The target was a Post-SET domain-containing protein from saccharomyceta, possibly a single domain of it: MAPIAVQEATPTPCTTTTTPQPTHPGLIQVNRSPKAFGSSASSLVSLPAGAVFAKITTATPSKKAYTSVQTGRDSHIELNSDLVFCNHSCDPSLNFDMDKMEVRVVDDRPLKVGDALTFFYPSSEWEMDQAFNCNCGSTKCKGWISGAKTMGREELEGYWLNPHIEEMLRERDGQL

The starting binder was a nanobody, numbered here sequentially along its chain: EVQLVESGGGLVQAGGSLRLSCVASGITISNNYMAWYRQPPGNERDWVATIKGSKIRYADSVKGRFTVSRDNAKNTLYLQMNSLEPEDTATYYCWDINSDIWGQGTLVTVSS

The two are predicted to dock like this:
Amino acid sequence: MAPIAVQEATPTPCTTTTTPQPTHPGLIQVNRSPKAFGSSASSLVSLPAGAVFAKITTATPSKKAYTSVQTGRDSHIELNSDLVFCNHSCDPSLNFDMDKMEVRVVDDRPLKVGDALTFFYPSSEWEMDQAFNCNCGSTKCKGWISGAKTMGREELEGYWLNPHIEEMLRERDGQL
Amino acid sequence: EVQLVESGGGLVQAGGSLRLSCVASGITISNNYMAWYRQPPGNERDWVATIKGSKIRYADSVKGRFTVSRDNAKNTLYLQMNSLEPEDTATYYCWDINSDIWGQGTLVTVSS
Repeated sequence: MAPIAVQEATPTPCTTTTTPQPTHPGLIQVNRSPKAFGSSASSLVSLPAGAVFAKITTATPSKKAYTSVQTGRDSHIELNSDLVFCNHSCDPSLNFDMDKMEVRVVDDRPLKVGDALTFFYPSSEWEMDQAFNCNCGSTKCKGWISGAKTMGREELEGYWLNPHIEEMLRERDGQL
Repeated sequence: EVQLVESGGGLVQAGGSLRLSCVASGITISNNYMAWYRQPPGNERDWVATIKGSKIRYADSVKGRFTVSRDNAKNTLYLQMNSLEPEDTATYYCWDINSDIWGQGTLVTVSS
């Protein structure tokens, strides 16, 4: 999955801009930016740790691409919703469970109104189409983000990981 | 045929040093993600270090004792291991992550 979900173009001189209809009204505030890779998502709700934030209901099968999310060893989808604006964080607010097709608040803290909606991209991506240098600002920032394949097991400790990532790690590490 | 060949393993007393080499043939490794892993007897592979360009990440257990370097002219990755401990006993593998090729490994035994 790419470091940011959607890039908005520079507005035209006449300033006629069509904003797509929200796909998650009351849940997601999309923060559009004219700068490349500057768009983001913020929460409109407060939820306890571990709560379901949203179901992933608009996904379509895809080939691995800049915008896709990996769902299994060899499978990918496009989200086709405002969930695409959830950027990477090394201290994320959400877990994207691609096996159950649901987005949950992380297990170790609640989600509050105004919080950035982020997830740990290596939790779903084995080998990303485009790697990037993370600018999440966390004191635990991993720097290079290229998927779980390039990360040692200890670098992944404390993160929730999708089942396909756990399986691929076991294979890499010689665990049966 | 693409190959990675590790060498430099052997028996060493605790507190000693070894330098491992990983020579690549059939590929150029200069800008690849490369890693060192080790497999202690009877255990799964443990991550040691990952290198990309000039950036290197180390497992906590080896930080300050092990140093990774790369010689692009020789197409070779190195692991300098200092202050070796018995817990460092393992077969050491290099891995070219981009091509998904592992070497055959070189055994390091650290005696107490």

The site centered on a helical stretch of the target bearing K149, T150, E154 and E155, with W144 and S146 in a neighboring loop and R172, D173 and Q175 near the chain's end. The nanobody met it with its CDR loops and part of its framework. Every structure and binding effect we will discuss was computed, and none has been tested experimentally.

## Design 1: G53D

We began with G53D, in CDR2, and predicted affinity rose sharply. Neither glycine nor aspartate made a lasting contact with the target, so the contacts do not explain the gain. Aspartate might have restrained the loop, but that is a guess. This became the incumbent, our best design so far, and D53 was carried forward.

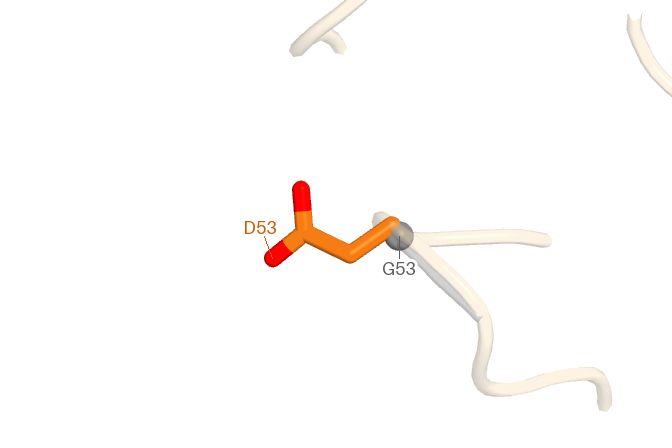
G53D, with no target residue near enough to draw; close-ups show the old side chain in gray, the new in orange and target residues in blue. Throughout, dashed lines are the polar contacts of just the one model drawn; a bond that most other predictions lack is treated as absent in the text.

## Design 2: Y33L

With Y33L, in CDR1, the nanobody was predicted to bind more weakly. The tyrosine had rested against the target's W144, S146 and T150, whereas leucine reached only W144. Elsewhere, the binder's T50 met W144, its K52 met A131 and its K55 hydrogen-bonded to N133, without making up the loss. A broad, flat ring apparently covered this patch better than a shorter, branched chain.

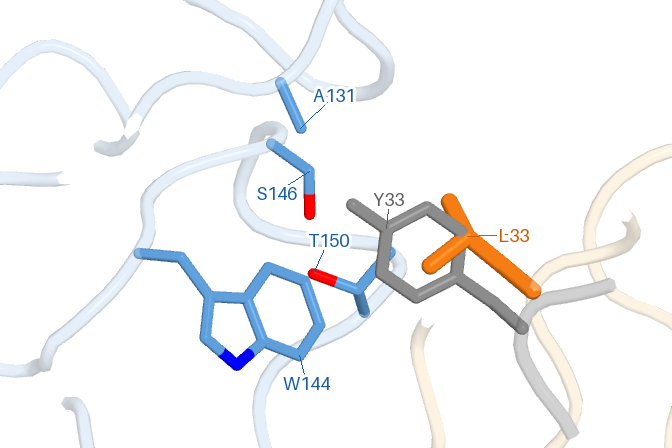
Y33L beside the target's A131, W144, S146 and T150.

## Design 3: T50Q + R57N + I97R

Next came T50Q + R57N + I97R, which was predicted to bind far worse. No reliable binding pose emerged, so we can reason only from the old contacts. In CDR2, T50 and R57 had hydrogen-bonded to the backbone of the target's T150, and R57 had formed a salt bridge with E155 that neutral asparagine cannot make. In CDR3, I97 had nestled against the target's K149 and T150, where arginine might bring like charges together. Any of the three could have been responsible.

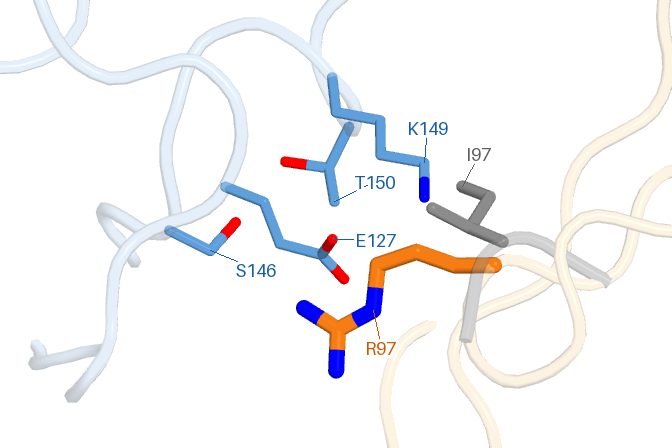
I97R, overlaid on the incumbent's pose, with the target's E127, S146, K149 and T150.

## Design 4: Y33L + A59Y + D100Y

For Y33L + A59Y + D100Y, predicted affinity fell steeply, and the model could not place the binder with confidence. A59, in CDR2, had only grazed the target's E154, and D100, in CDR3, had brushed K149. Since leucine alone had preserved a pose, the bulky new tyrosines probably added to the damage.

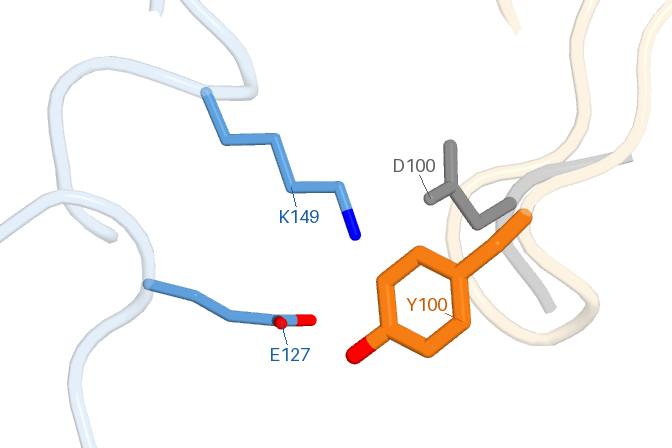
D100Y, overlaid on the incumbent's pose, near the target's E127 and K149.

## Design 5: Y58F

The CDR2 substitution Y58F left predicted affinity essentially unchanged. Either ring only skimmed the target's E154, suggesting that the hydroxyl contributed little. A hydrogen bond appeared between the binder's K55 and the target's N133, with no evident benefit. The incumbent kept Y58.

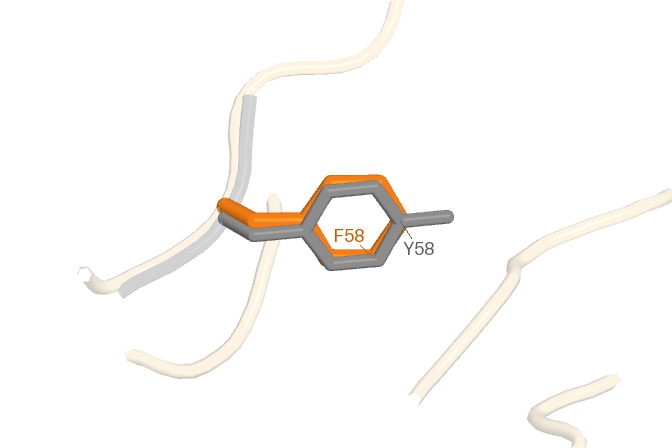
Y58F, with no target residue close enough to be shown.

## Design 6: Y33F + R57L + I97V

The combination Y33F + R57L + I97V was expected to reduce affinity greatly, and gave no dependable pose. Phenylalanine kept a ring at 33, and valine only shortened the side chain that had lain against the target's K149 and T150. Leucine, however, could offer neither arginine's salt bridge to E155 nor its side-chain hydrogen bonding. That made R57L the natural suspect, though it was not isolated.

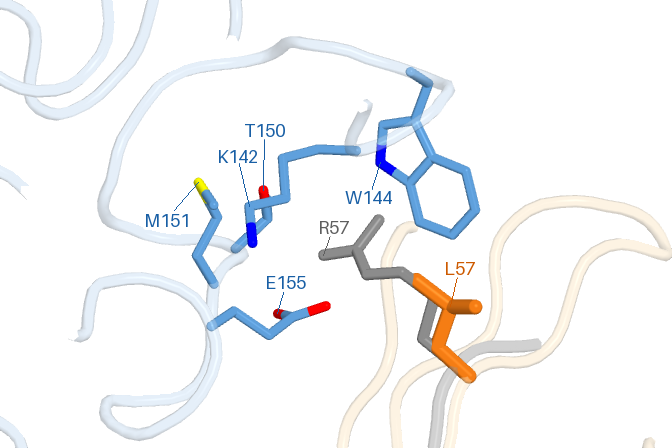
R57L, overlaid on the incumbent's pose, among the target's K142, W144, T150, M151 and E155.

## Design 7: Y33A + R57V + I97S

A nanobody carrying Y33A + R57V + I97S was predicted to bind much more weakly. It found no convincing position on the target. Each substitution shrank a side chain around the target's T150, and together they plausibly stripped away both close packing and the charge pairing with E155.

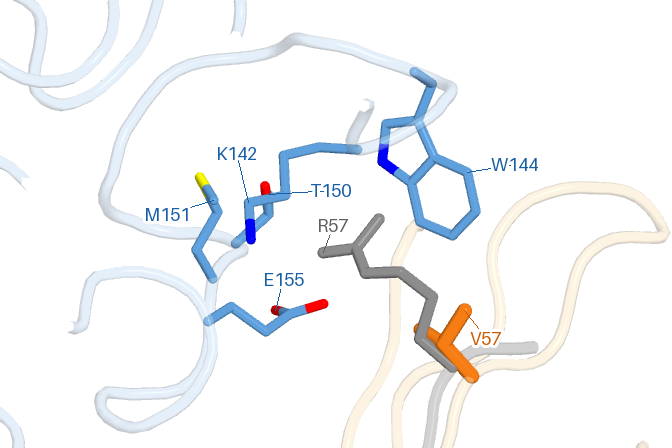
R57V, overlaid on the incumbent's pose, with the target's K142, W144, T150, M151 and E155.

## Design 8: Y33K + R57E + D100G

Predicted affinity dropped heavily with Y33K + R57E + D100G, and the pose became uncertain. Lysine replaced the ring that had covered the target's W144, glutamate put a negative charge where arginine had paired with E155, and glycine removed the acid near K149. Repulsion from E155 seems likely, but the effects could not be separated.

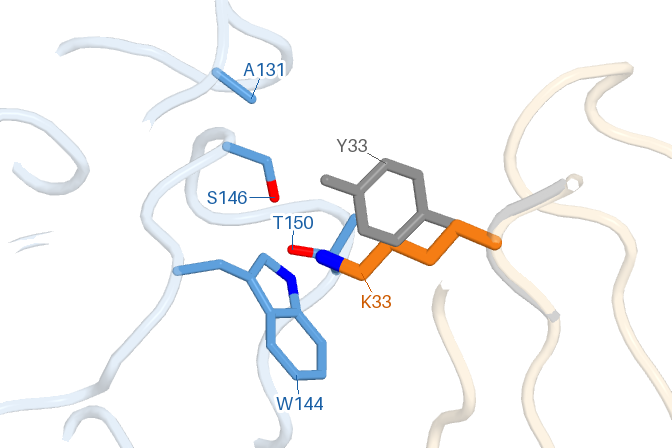
Y33K, overlaid on the incumbent's pose, facing the target's A131, W144, S146 and T150.

## Design 9: Y33R

On its own, Y33R was predicted to bind far worse, with no trustworthy pose. The patch formed by the target's W144, S146 and T150 is uncharged, and a flexible, charged arginine would presumably be costly to bury there. As with leucine, losing the ring seemed to matter.

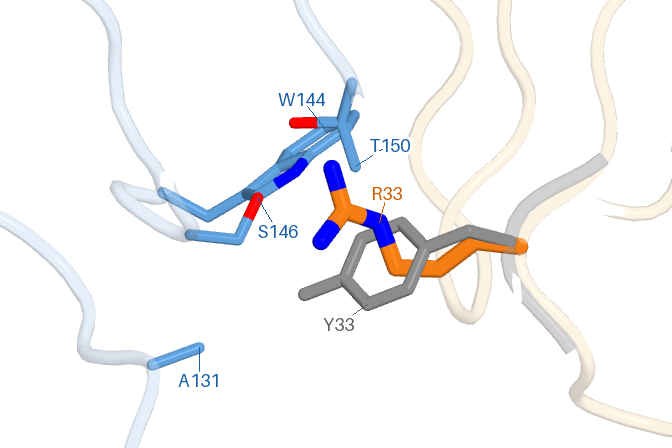
Y33R, overlaid on the incumbent's pose, against the target's A131, W144, S146 and T150.

## Design 10: D100T

The single substitution D100T was expected to reduce affinity severely. The binding arrangement could no longer be modeled reliably, although aspartate had made only glancing contact with the target's K149. So light a touch hardly explains the loss. Perhaps the negative charge attracted that lysine, or the aspartate helped shape CDR3.

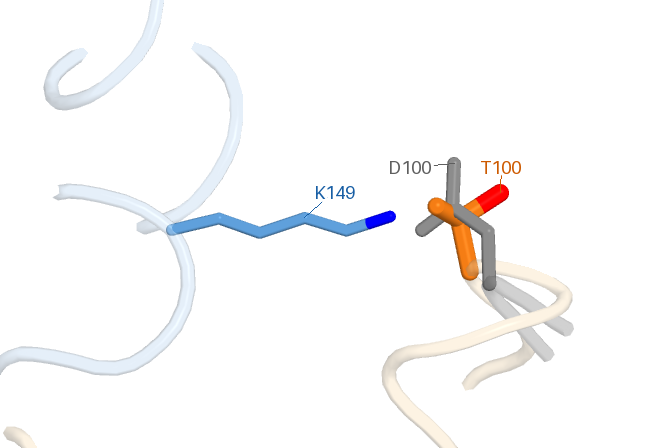
D100T next to the target's K149.

## Design 11: T50E

With T50E, predicted affinity fell a long way, and no clear pose remained. The binder's threonine had hydrogen-bonded to the backbone of the target's T150. Glutamate is longer, lacks the hydroxyl and would carry negative charge toward E155, so both size and charge may have counted against it.

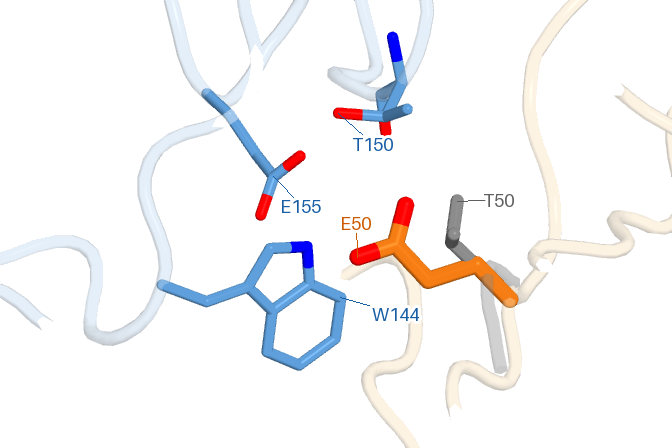
T50E, overlaid on the incumbent's pose, near the target's W144, T150 and E155.

## Design 12: K55R + R57V + I97R

Together, K55R + R57V + I97R produced a design predicted to bind much worse, without a settled pose. The change at K55, a CDR2 residue that had leaned on the target's W144, conserved its charge. The others gave up the salt bridge to E155 and put a positive side chain beside K149, making them likelier, though unproven, causes.

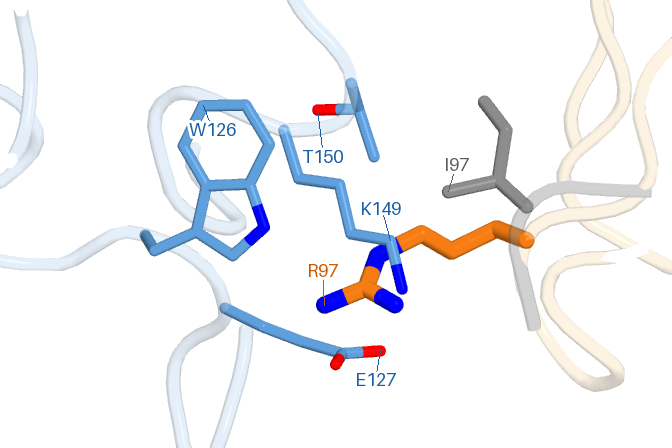
I97R, overlaid on the incumbent's pose, with the target's W126, E127, K149 and T150.

## Design 13: D100Y

Taken alone, D100Y was predicted to bind far more weakly. It too lacked a credible pose, so this substitution would have been enough to account for design 4. Small threonine and large tyrosine had now fared alike, pointing less to size than to something aspartate supplied, possibly its charge near the target's K149.

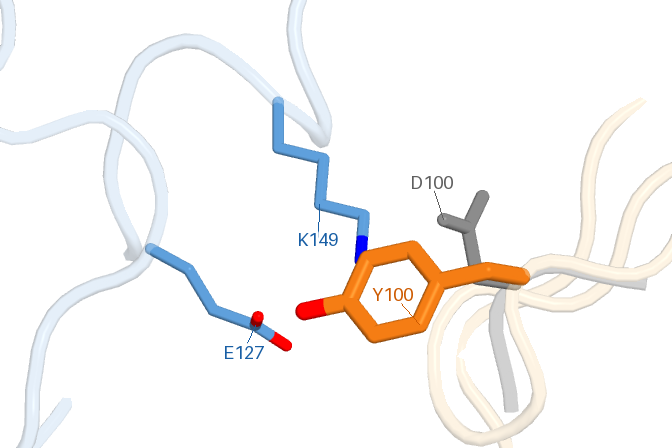
D100Y, overlaid on the incumbent's pose, beside the target's E127 and K149.

## Design 14: Y33F + A59S + N98D

With Y33F + A59S + N98D, the nanobody was predicted to bind more tightly. Phenylalanine preserved the packing against the target's W144, S146 and T150, so the tyrosine hydroxyl appeared dispensable. Serine hydrogen-bonded to E154, which alanine had merely grazed. In CDR3, D98 lightly touched the target's E127, where asparagine had made no persistent contact. The new hydrogen bond is an appealing explanation, but no substitution was tested alone. All three entered the new incumbent.

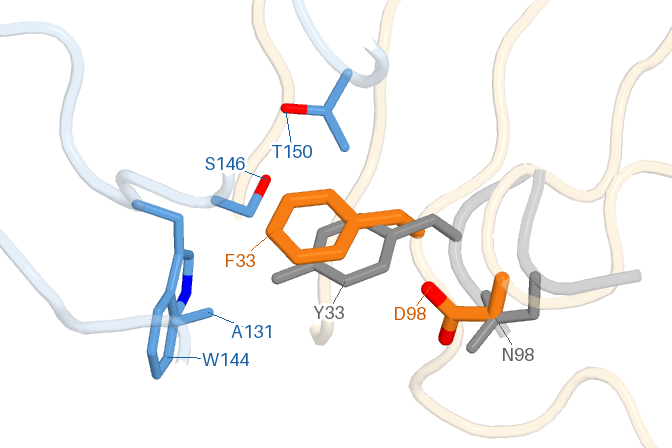
Y33F and N98D, with the target's A131, W144, S146 and T150.

## Design 15: F33L + K52G + D100N

Predicted affinity fell sharply for F33L + K52G + D100N, which yielded no well-defined pose. In the incumbent, F33 and the CDR2 residue K52 had both lain against the target's W144, and D100 had pressed on K149. The substitutions probably thinned the packing around W144 while removing the charge beside K149. This agreed with earlier designs, without singling out a cause.

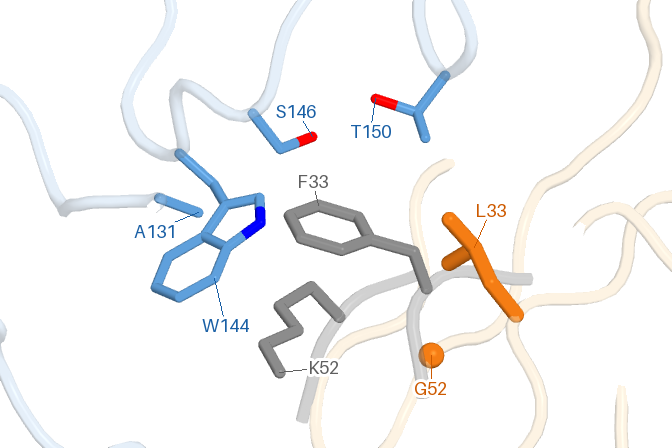
F33L and K52G near the target's A131, W144, S146 and T150.

## What the target wants

The best overall was design 14, carrying Y33F + G53D + A59S + N98D: EVQLVESGGGLVQAGGSLRLSCVASGITISNNFMAWYRQPPGNERDWVATIKDSKIRYSDSVKGRFTVSRDNAKNTLYLQMNSLEPEDTATYYCWDIDSDIWGQGTLVTVSS

It was predicted to bind far better than the starting nanobody, with a confidently modeled interface.

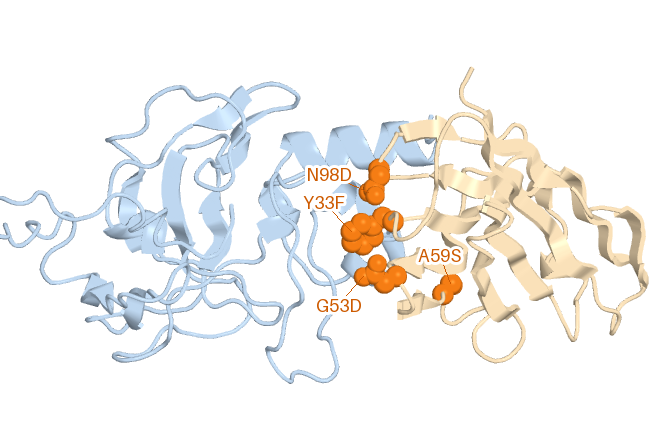
The final complex, with the target pale blue, the binder pale orange and side chains that differ from the start as orange spheres.

The predictions favor an aromatic ring at binder position 33, spanning the target's W144, S146 and T150. They favor a small hydroxyl side chain at 50 for the backbone of T150, aspartate at 100 beside K149, and aspartate at 53, for reasons still unexplained.

They also support arginine at 57, paired with E155, hydrophobic isoleucine at 97, against K149 and T150, and serine at 59, bonded to E154, although these positions changed only in combinations. The binder's W47, against G152, E154 and E155, and its Y37, W95 and W102, around R172, added aromatic contacts that were never varied.

Above all, the predictions argue against leucine or arginine at 33, glutamate at 50, and giving up the aspartate at 100, however slight its contact may look.